# Side-chain changes in a nanobody against Zeta toxin

Our target is Zeta toxin from Actinomycetes, possibly one domain of it: MTAVLNTQTTAVRVKPRSLVVLAGIPGAGKTTLLTRLDADEPVTVLDSDQVRMWLEPRVRLPYKYWRVLVHLTHRLRVFWSALFCAGLLVVHEPSTRPGTRFMLVLAGLLSGRSRHFLWLDASAAQALDGQIARRRVVRTHAFERHVRRGTSMRAQFESGWVPFGFSGVTLLTRAGTSGGLRIMVS

Our starting nanobody, numbered sequentially, is: QVQLVESGGALVQPGGSLRLSCAASGFTFGINKRRWYRQAPGKEREWVAGIRLPPITISYEDSVKGRFTISRDDARNTVYLQMNSLKPEDTAVYYCAATAYIRGLPLKIIVYWGQGTQVTVSS

Predicted complex (target, then binder):
Amino acid sequence: MTAVLNTQTTAVRVKPRSLVVLAGIPGAGKTTLLTRLDADEPVTVLDSDQVRMWLEPRVRLPYKYWRVLVHLTHRLRVFWSALFCAGLLVVHEPSTRPGTRFMLVLAGLLSGRSRHFLWLDASAAQALDGQIARRRVVRTHAFERHVRRGTSMRAQFESGWVPFGFSGVTLLTRAGTSGGLRIMVS
Amino acid sequence: QVQLVESGGALVQPGGSLRLSCAASGFTFGINKRRWYRQAPGKEREWVAGIRLPPITISYEDSVKGRFTISRDDARNTVYLQMNSLKPEDTAVYYCAATAYIRGLPLKIIVYWGQGTQVTVSS
């Protein structure tokens, strides 16, 4: 008897060197999904938390005073990586506002990368459980805003909407990605 | 330095069986994902099977389910692909691959490839 977990893996096909945006509300499982990512090209993963974690032991001020620096640095890292990194570029975003999406589209255009949008859908309950498990619970008002935005985003994707400047959208579920995400390049 | 070496490719009759091996050496990081791909002449490389740990997760391309079995021997750092009921359309160069996660700023996911082993199924 083979001991095999009953899990599902979602496959997504993108062009070589694509810029892939992974989005979803905080606690949706994006970080976990990235640890289960499989691809046939090298992947560079960018997240603004990478900048925050690097700066936190070096800055002796509350985060609110240097939050802008984190986001600006992250954007510069996205542009730099888009131009110079080999293989796929995956940008981890909690939820994208139109301005953030514009920046990502511009980075892709300037670097000749196709852009693909991945939305990891989760219920408010699933997202809250994920935040608690990570011990990083956002404030109640901010979380409620993310949930409302996420519900709107899901509805738009189900109606066939593709964010401006992206070549495609894939709606991911927690169940359908329990075994991971496979990005196939063609 | 990292090396993946495939072996076991051969010419077989339709309906026959082969067992491919992929030995890994030179890794300084744990390798949790091992996969088999194949590429037929004039076609794009396609994923065939994968095995991941922990927890153990095994998956197969639909066209090989029930015929191919992936397994691993951790002591020898080797992954196997048992191929049964071979068909002419299984003719391809078979590659193994290993995925390494390098945490840092940024996170890098690196795929290492073997050189491939030829499998030919012909009447």

Every structure and binding outcome here is a computer prediction rather than a measurement.

## P106E and I109W

We begin in the binder's CDR3, where P106 rests on target T44 and L46, and I109 touches target L37 and pairs backbones with V43. Predicted affinity for the P106E/I109W variant drops sharply. No reliable pose emerges. Charge or bulk could be responsible, and we keep the start.

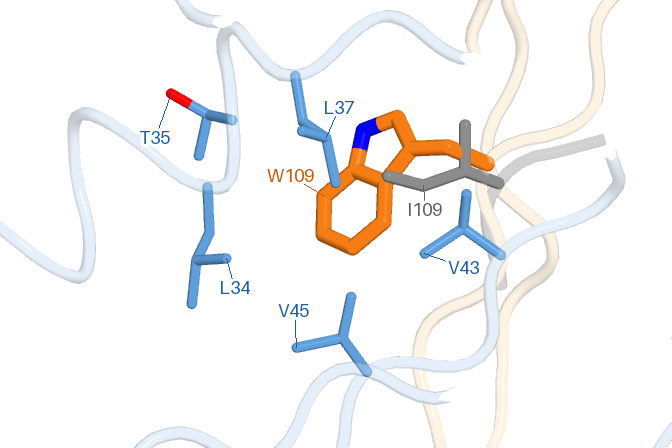
I109W beside target L37, V43 and V45, with the old side chain gray, the new one orange and the target blue. Here and below, any dashes link polar atoms that lie close in one sampled model; the description keeps to bonds found in a majority of the models.

## G104P

Binder G104 only grazes target Q50. Against the target, the G104P form is predicted to perform far worse than the start. It finds no convincing placement, perhaps because the loop needs a backbone shape that proline forbids.

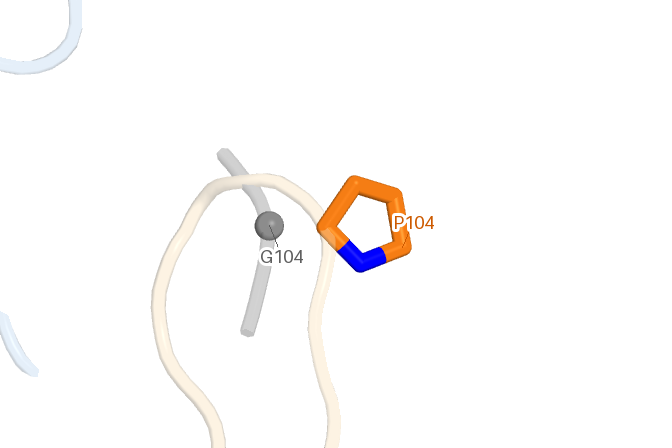
G104P, with no target residue near enough to draw.

## K33S and L107W

In CDR1, K33 hydrogen-bonds to the target backbone at R36 and L37, while CDR3's L107 lies against target V45, backbone paired to backbone. The prediction for K33S with L107W: probably a much better binder.

W107 keeps that pairing and also reaches target L34 and T35. S33 hydrogen-bonds to target D38, and binder R52 trades a repulsion with target R36 for a salt bridge to D38. Broader packing and better charge matching may both help. We carry both changes forward.

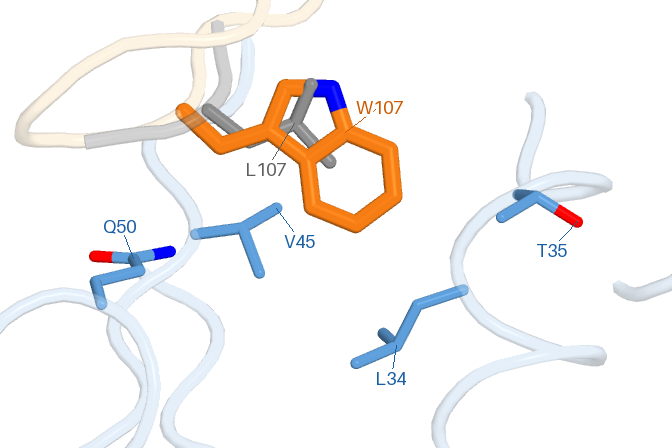
L107W with target L34, T35, V45 and Q50.

## Y101G and I109L

In CDR3, Y101 leans on target T35 and hydrogen-bonds to the backbone there and at L37. Binder I109 sits among target L37, V43 and V45. Predicted affinity for the Y101G/I109L variant falls steeply, with no dependable pose. Glycine may remove packing and loosen the loop, though this pair cannot assign blame.

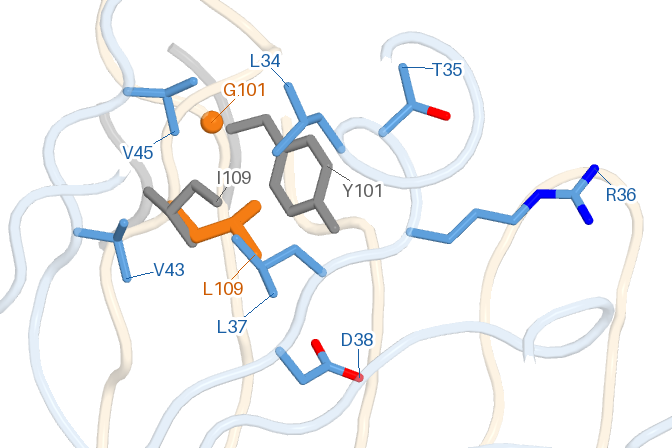
Y101G and I109L, overlaid on the earlier pose, near target T35, L37 and V43.

## T99E and L105D

Still in CDR3, T99 hydrogen-bonds to target D38, and L105 contacts target Q50 and W54. The T99E/L105D form is expected to perform far worse than the best design so far. Its placement is uncertain. Glutamate may repel D38, and aspartate is a poor substitute for leucine against tryptophan.

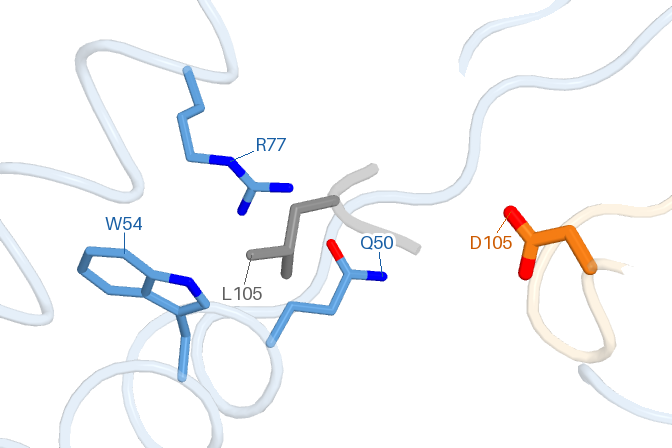
L105D, overlaid on the earlier pose, near target Q50, W54 and R77.

## T57Y

Over in CDR2, T57 touches target T7. We mark T57Y as probably neutral for predicted binding. Tyrosine adds contacts with target R36 and S178, including a hydrogen bond to R36, yet these bring no clear gain. We keep threonine.

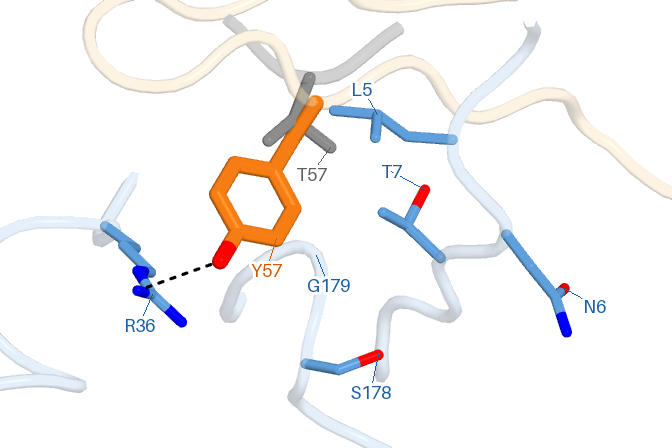
T57Y with target T7, R36 and S178.

## R35L and S59Y

The binder's R35, in CDR1, forms a salt bridge with target D38, while CDR2's S59 brushes target T9. Predicted affinity for the R35L/S59Y variant goes far down, leaving no trustworthy pose. The lost charge pair is our likelier suspect, but S59Y may contribute.

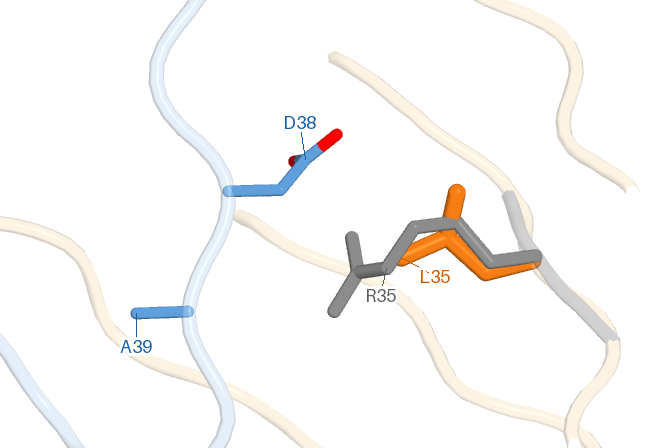
R35L, overlaid on the earlier pose, near target D38 and A39.

## K108A

Back in CDR3, K108 lies along target T44 and hydrogen-bonds to it. The K108A form is modelled as performing much worse than the best design so far. It has no well-defined pose. Here we have a single change, suggesting that lysine's reach, polar tip or charge matters.

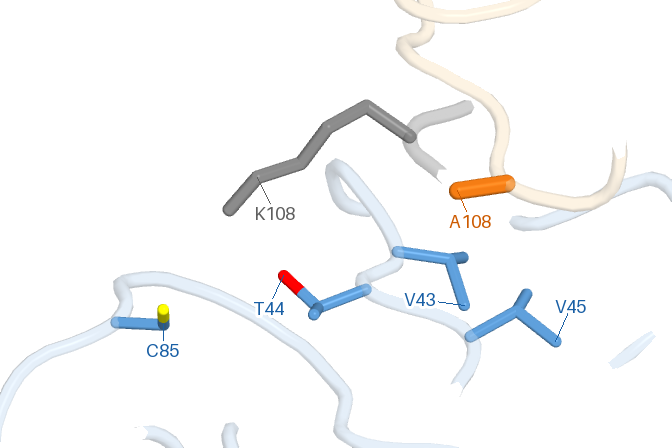
K108A, overlaid on the earlier pose, near target V43, T44, V45 and C85.

## Y101L

Recall that binder Y101 offers packing against target T35 and hydrogen bonds to the target backbone. The computed verdict on Y101L: probably a better binder.

Leucine keeps the packing without those bonds, and binder N32 now bonds to the backbone of target T35. Nonpolar contact therefore seems more useful here than the hydroxyl. We carry Y101L forward.

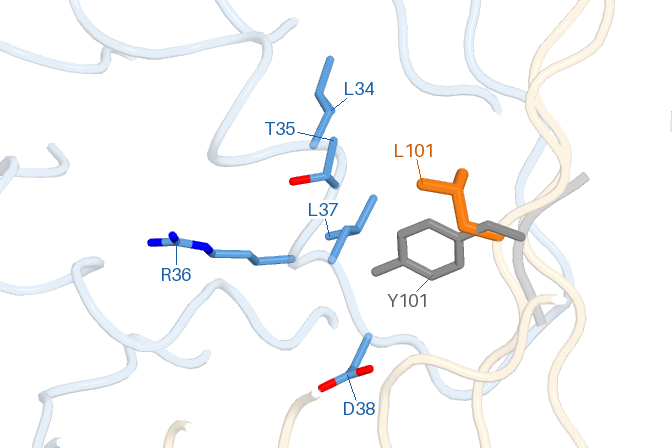
Y101L beside target L34 through D38.

## P106W and W107Y

Binder P106 covers target T44 and L46, and its neighbour W107 spans target L34, T35 and V45. Predicted affinity for the P106W/W107Y variant goes down.

W106 adds target W80 and binder L105 gains target R77, but Y107 loses target L34 and T35. That loss may outweigh the gains, or the loop may miss proline's rigidity.

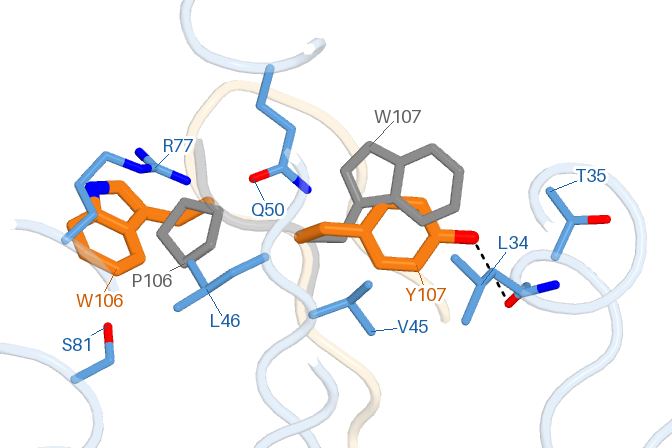
P106W and W107Y with target L34, T35, V45 and L46.

## I58W

In CDR2, I58 makes only glancing contact with target L5 and T7. The I58W form is predicted to perform on a par with the best design so far. W58 meets target V4, and binder P55 meets target L5, so packing near this chain end seems to count for little. Isoleucine stays.

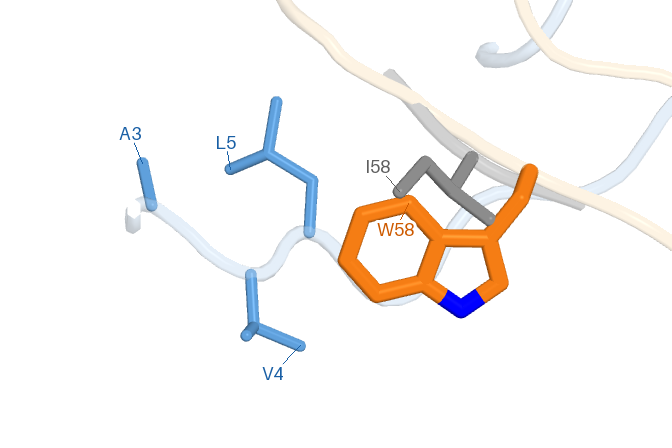
I58W with target A3, V4 and L5.

## P55D and I58T

Binder P55 just skims target R36, and binder I58 is still only lightly engaged. Our note on P55D with I58T: probably neutral for computed affinity. Neither new residue holds a lasting target contact, which suggests that both positions are peripheral. We adopt neither.

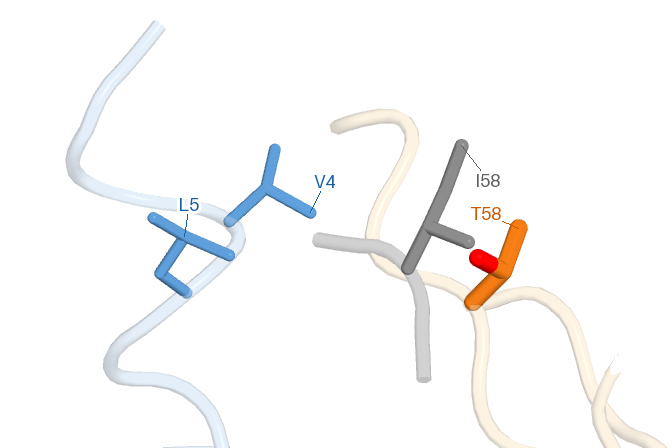
I58T with target V4 and L5.

## L105I and I109L

Now we swap isomers at binder L105, against target Q50 and W54, and binder I109, against target L37, V43 and V45. Predicted affinity for the L105I/I109L variant stays about the same.

I105 keeps its partners, and L109 exchanges target V45 for D38 while retaining its backbone bond. We leave both changes behind, but this tolerance points to glycine as the likelier trouble in Y101G/I109L.

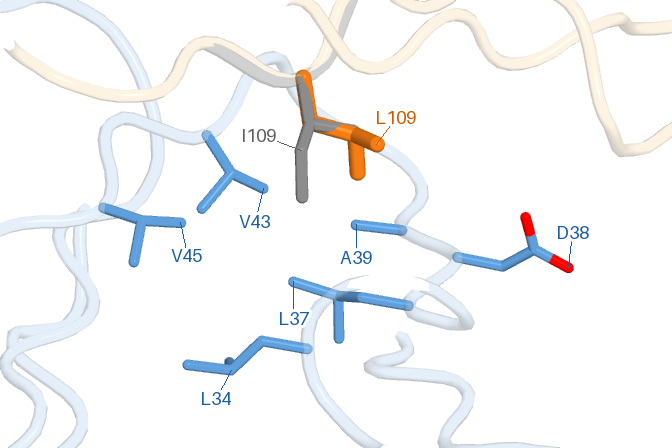
I109L with target L37, D38, V43 and V45.

## T99S

We return to binder T99 and its hydrogen bond with target D38. The T99S form is expected to outperform the best design so far.

Serine hardly reaches D38, and binder N32 loses its bond. However, binder R35 and W113 gain hydrogen bonds to the target backbone at A39 and D40 respectively, and binder V111 meets target E41. Removing a methyl group may let this stretch settle closer. We keep T99S.

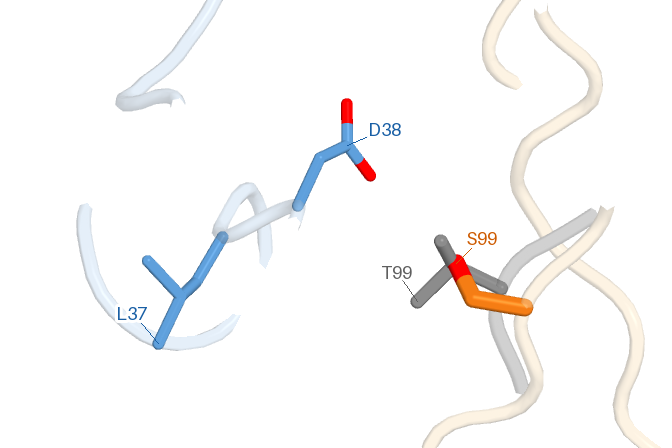
T99S with target L37 and D38.

## R35Y

Binder R35 now holds both target D38 and the backbone of target A39. The prediction for R35Y: probably a much worse binder.

Tyrosine still touches D38, but the salt bridge and backbone bond disappear, as do the recent gains at binder V111 and W113. Together with R35L/S59Y, this suggests that the site needs arginine's charge.

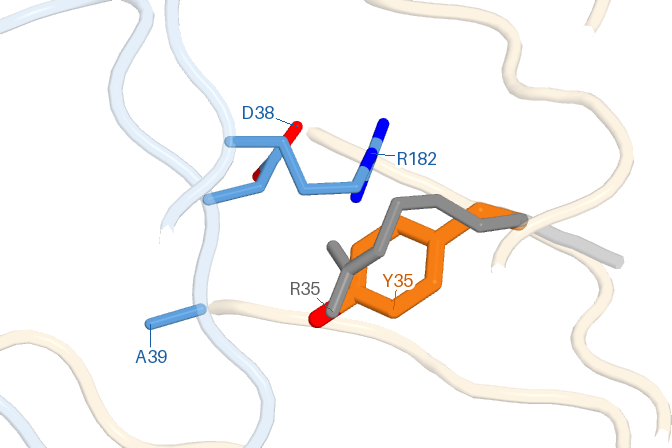
R35Y with target D38, A39 and R182.

## What this target wants from a binder

The best design overall carries K33S, T99S, Y101L and L107W, and is predicted to bind far better than the start, with a confidently modelled interface: QVQLVESGGALVQPGGSLRLSCAASGFTFGINSRRWYRQAPGKEREWVAGIRLPPITISYEDSVKGRFTISRDDARNTVYLQMNSLKPEDTAVYYCAASALIRGLPWKIIVYWGQGTQVTVSS

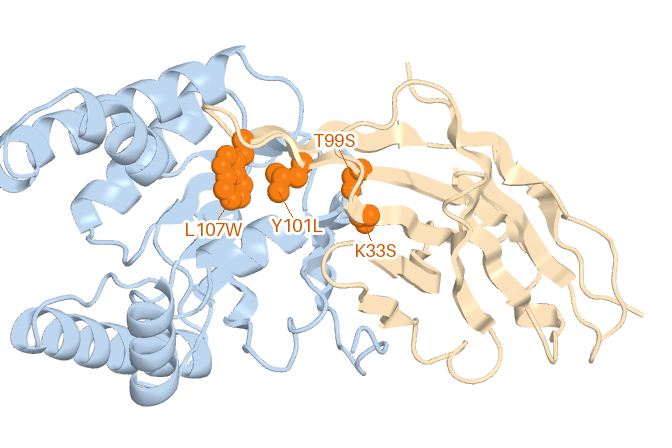
The final complex, with the target pale blue, the binder pale orange and side chains that differ from the start as orange spheres.

The predictions favor a CDR3 that pairs backbones with target V45 and V43 through binder positions 107 and 109. Around that pairing, they favor leucine at 101, leucine or isoleucine at 105 and 109, and lysine at 108. Tryptophan at 107 and proline at 106 look useful, though neither is tested alone.

Facing target D38, they favor arginine at binder position 35 and a small serine at 99, and possibly at 33. Extra bulk at binder positions 57 and 58 earns little.

To preserve predicted binding, avoid proline at binder position 104, trimming 108 to alanine or neutralizing 35. On the less direct evidence of paired changes, be wary of glycine at 101, tryptophan at 109 and acidic residues at 99, 105 or 106.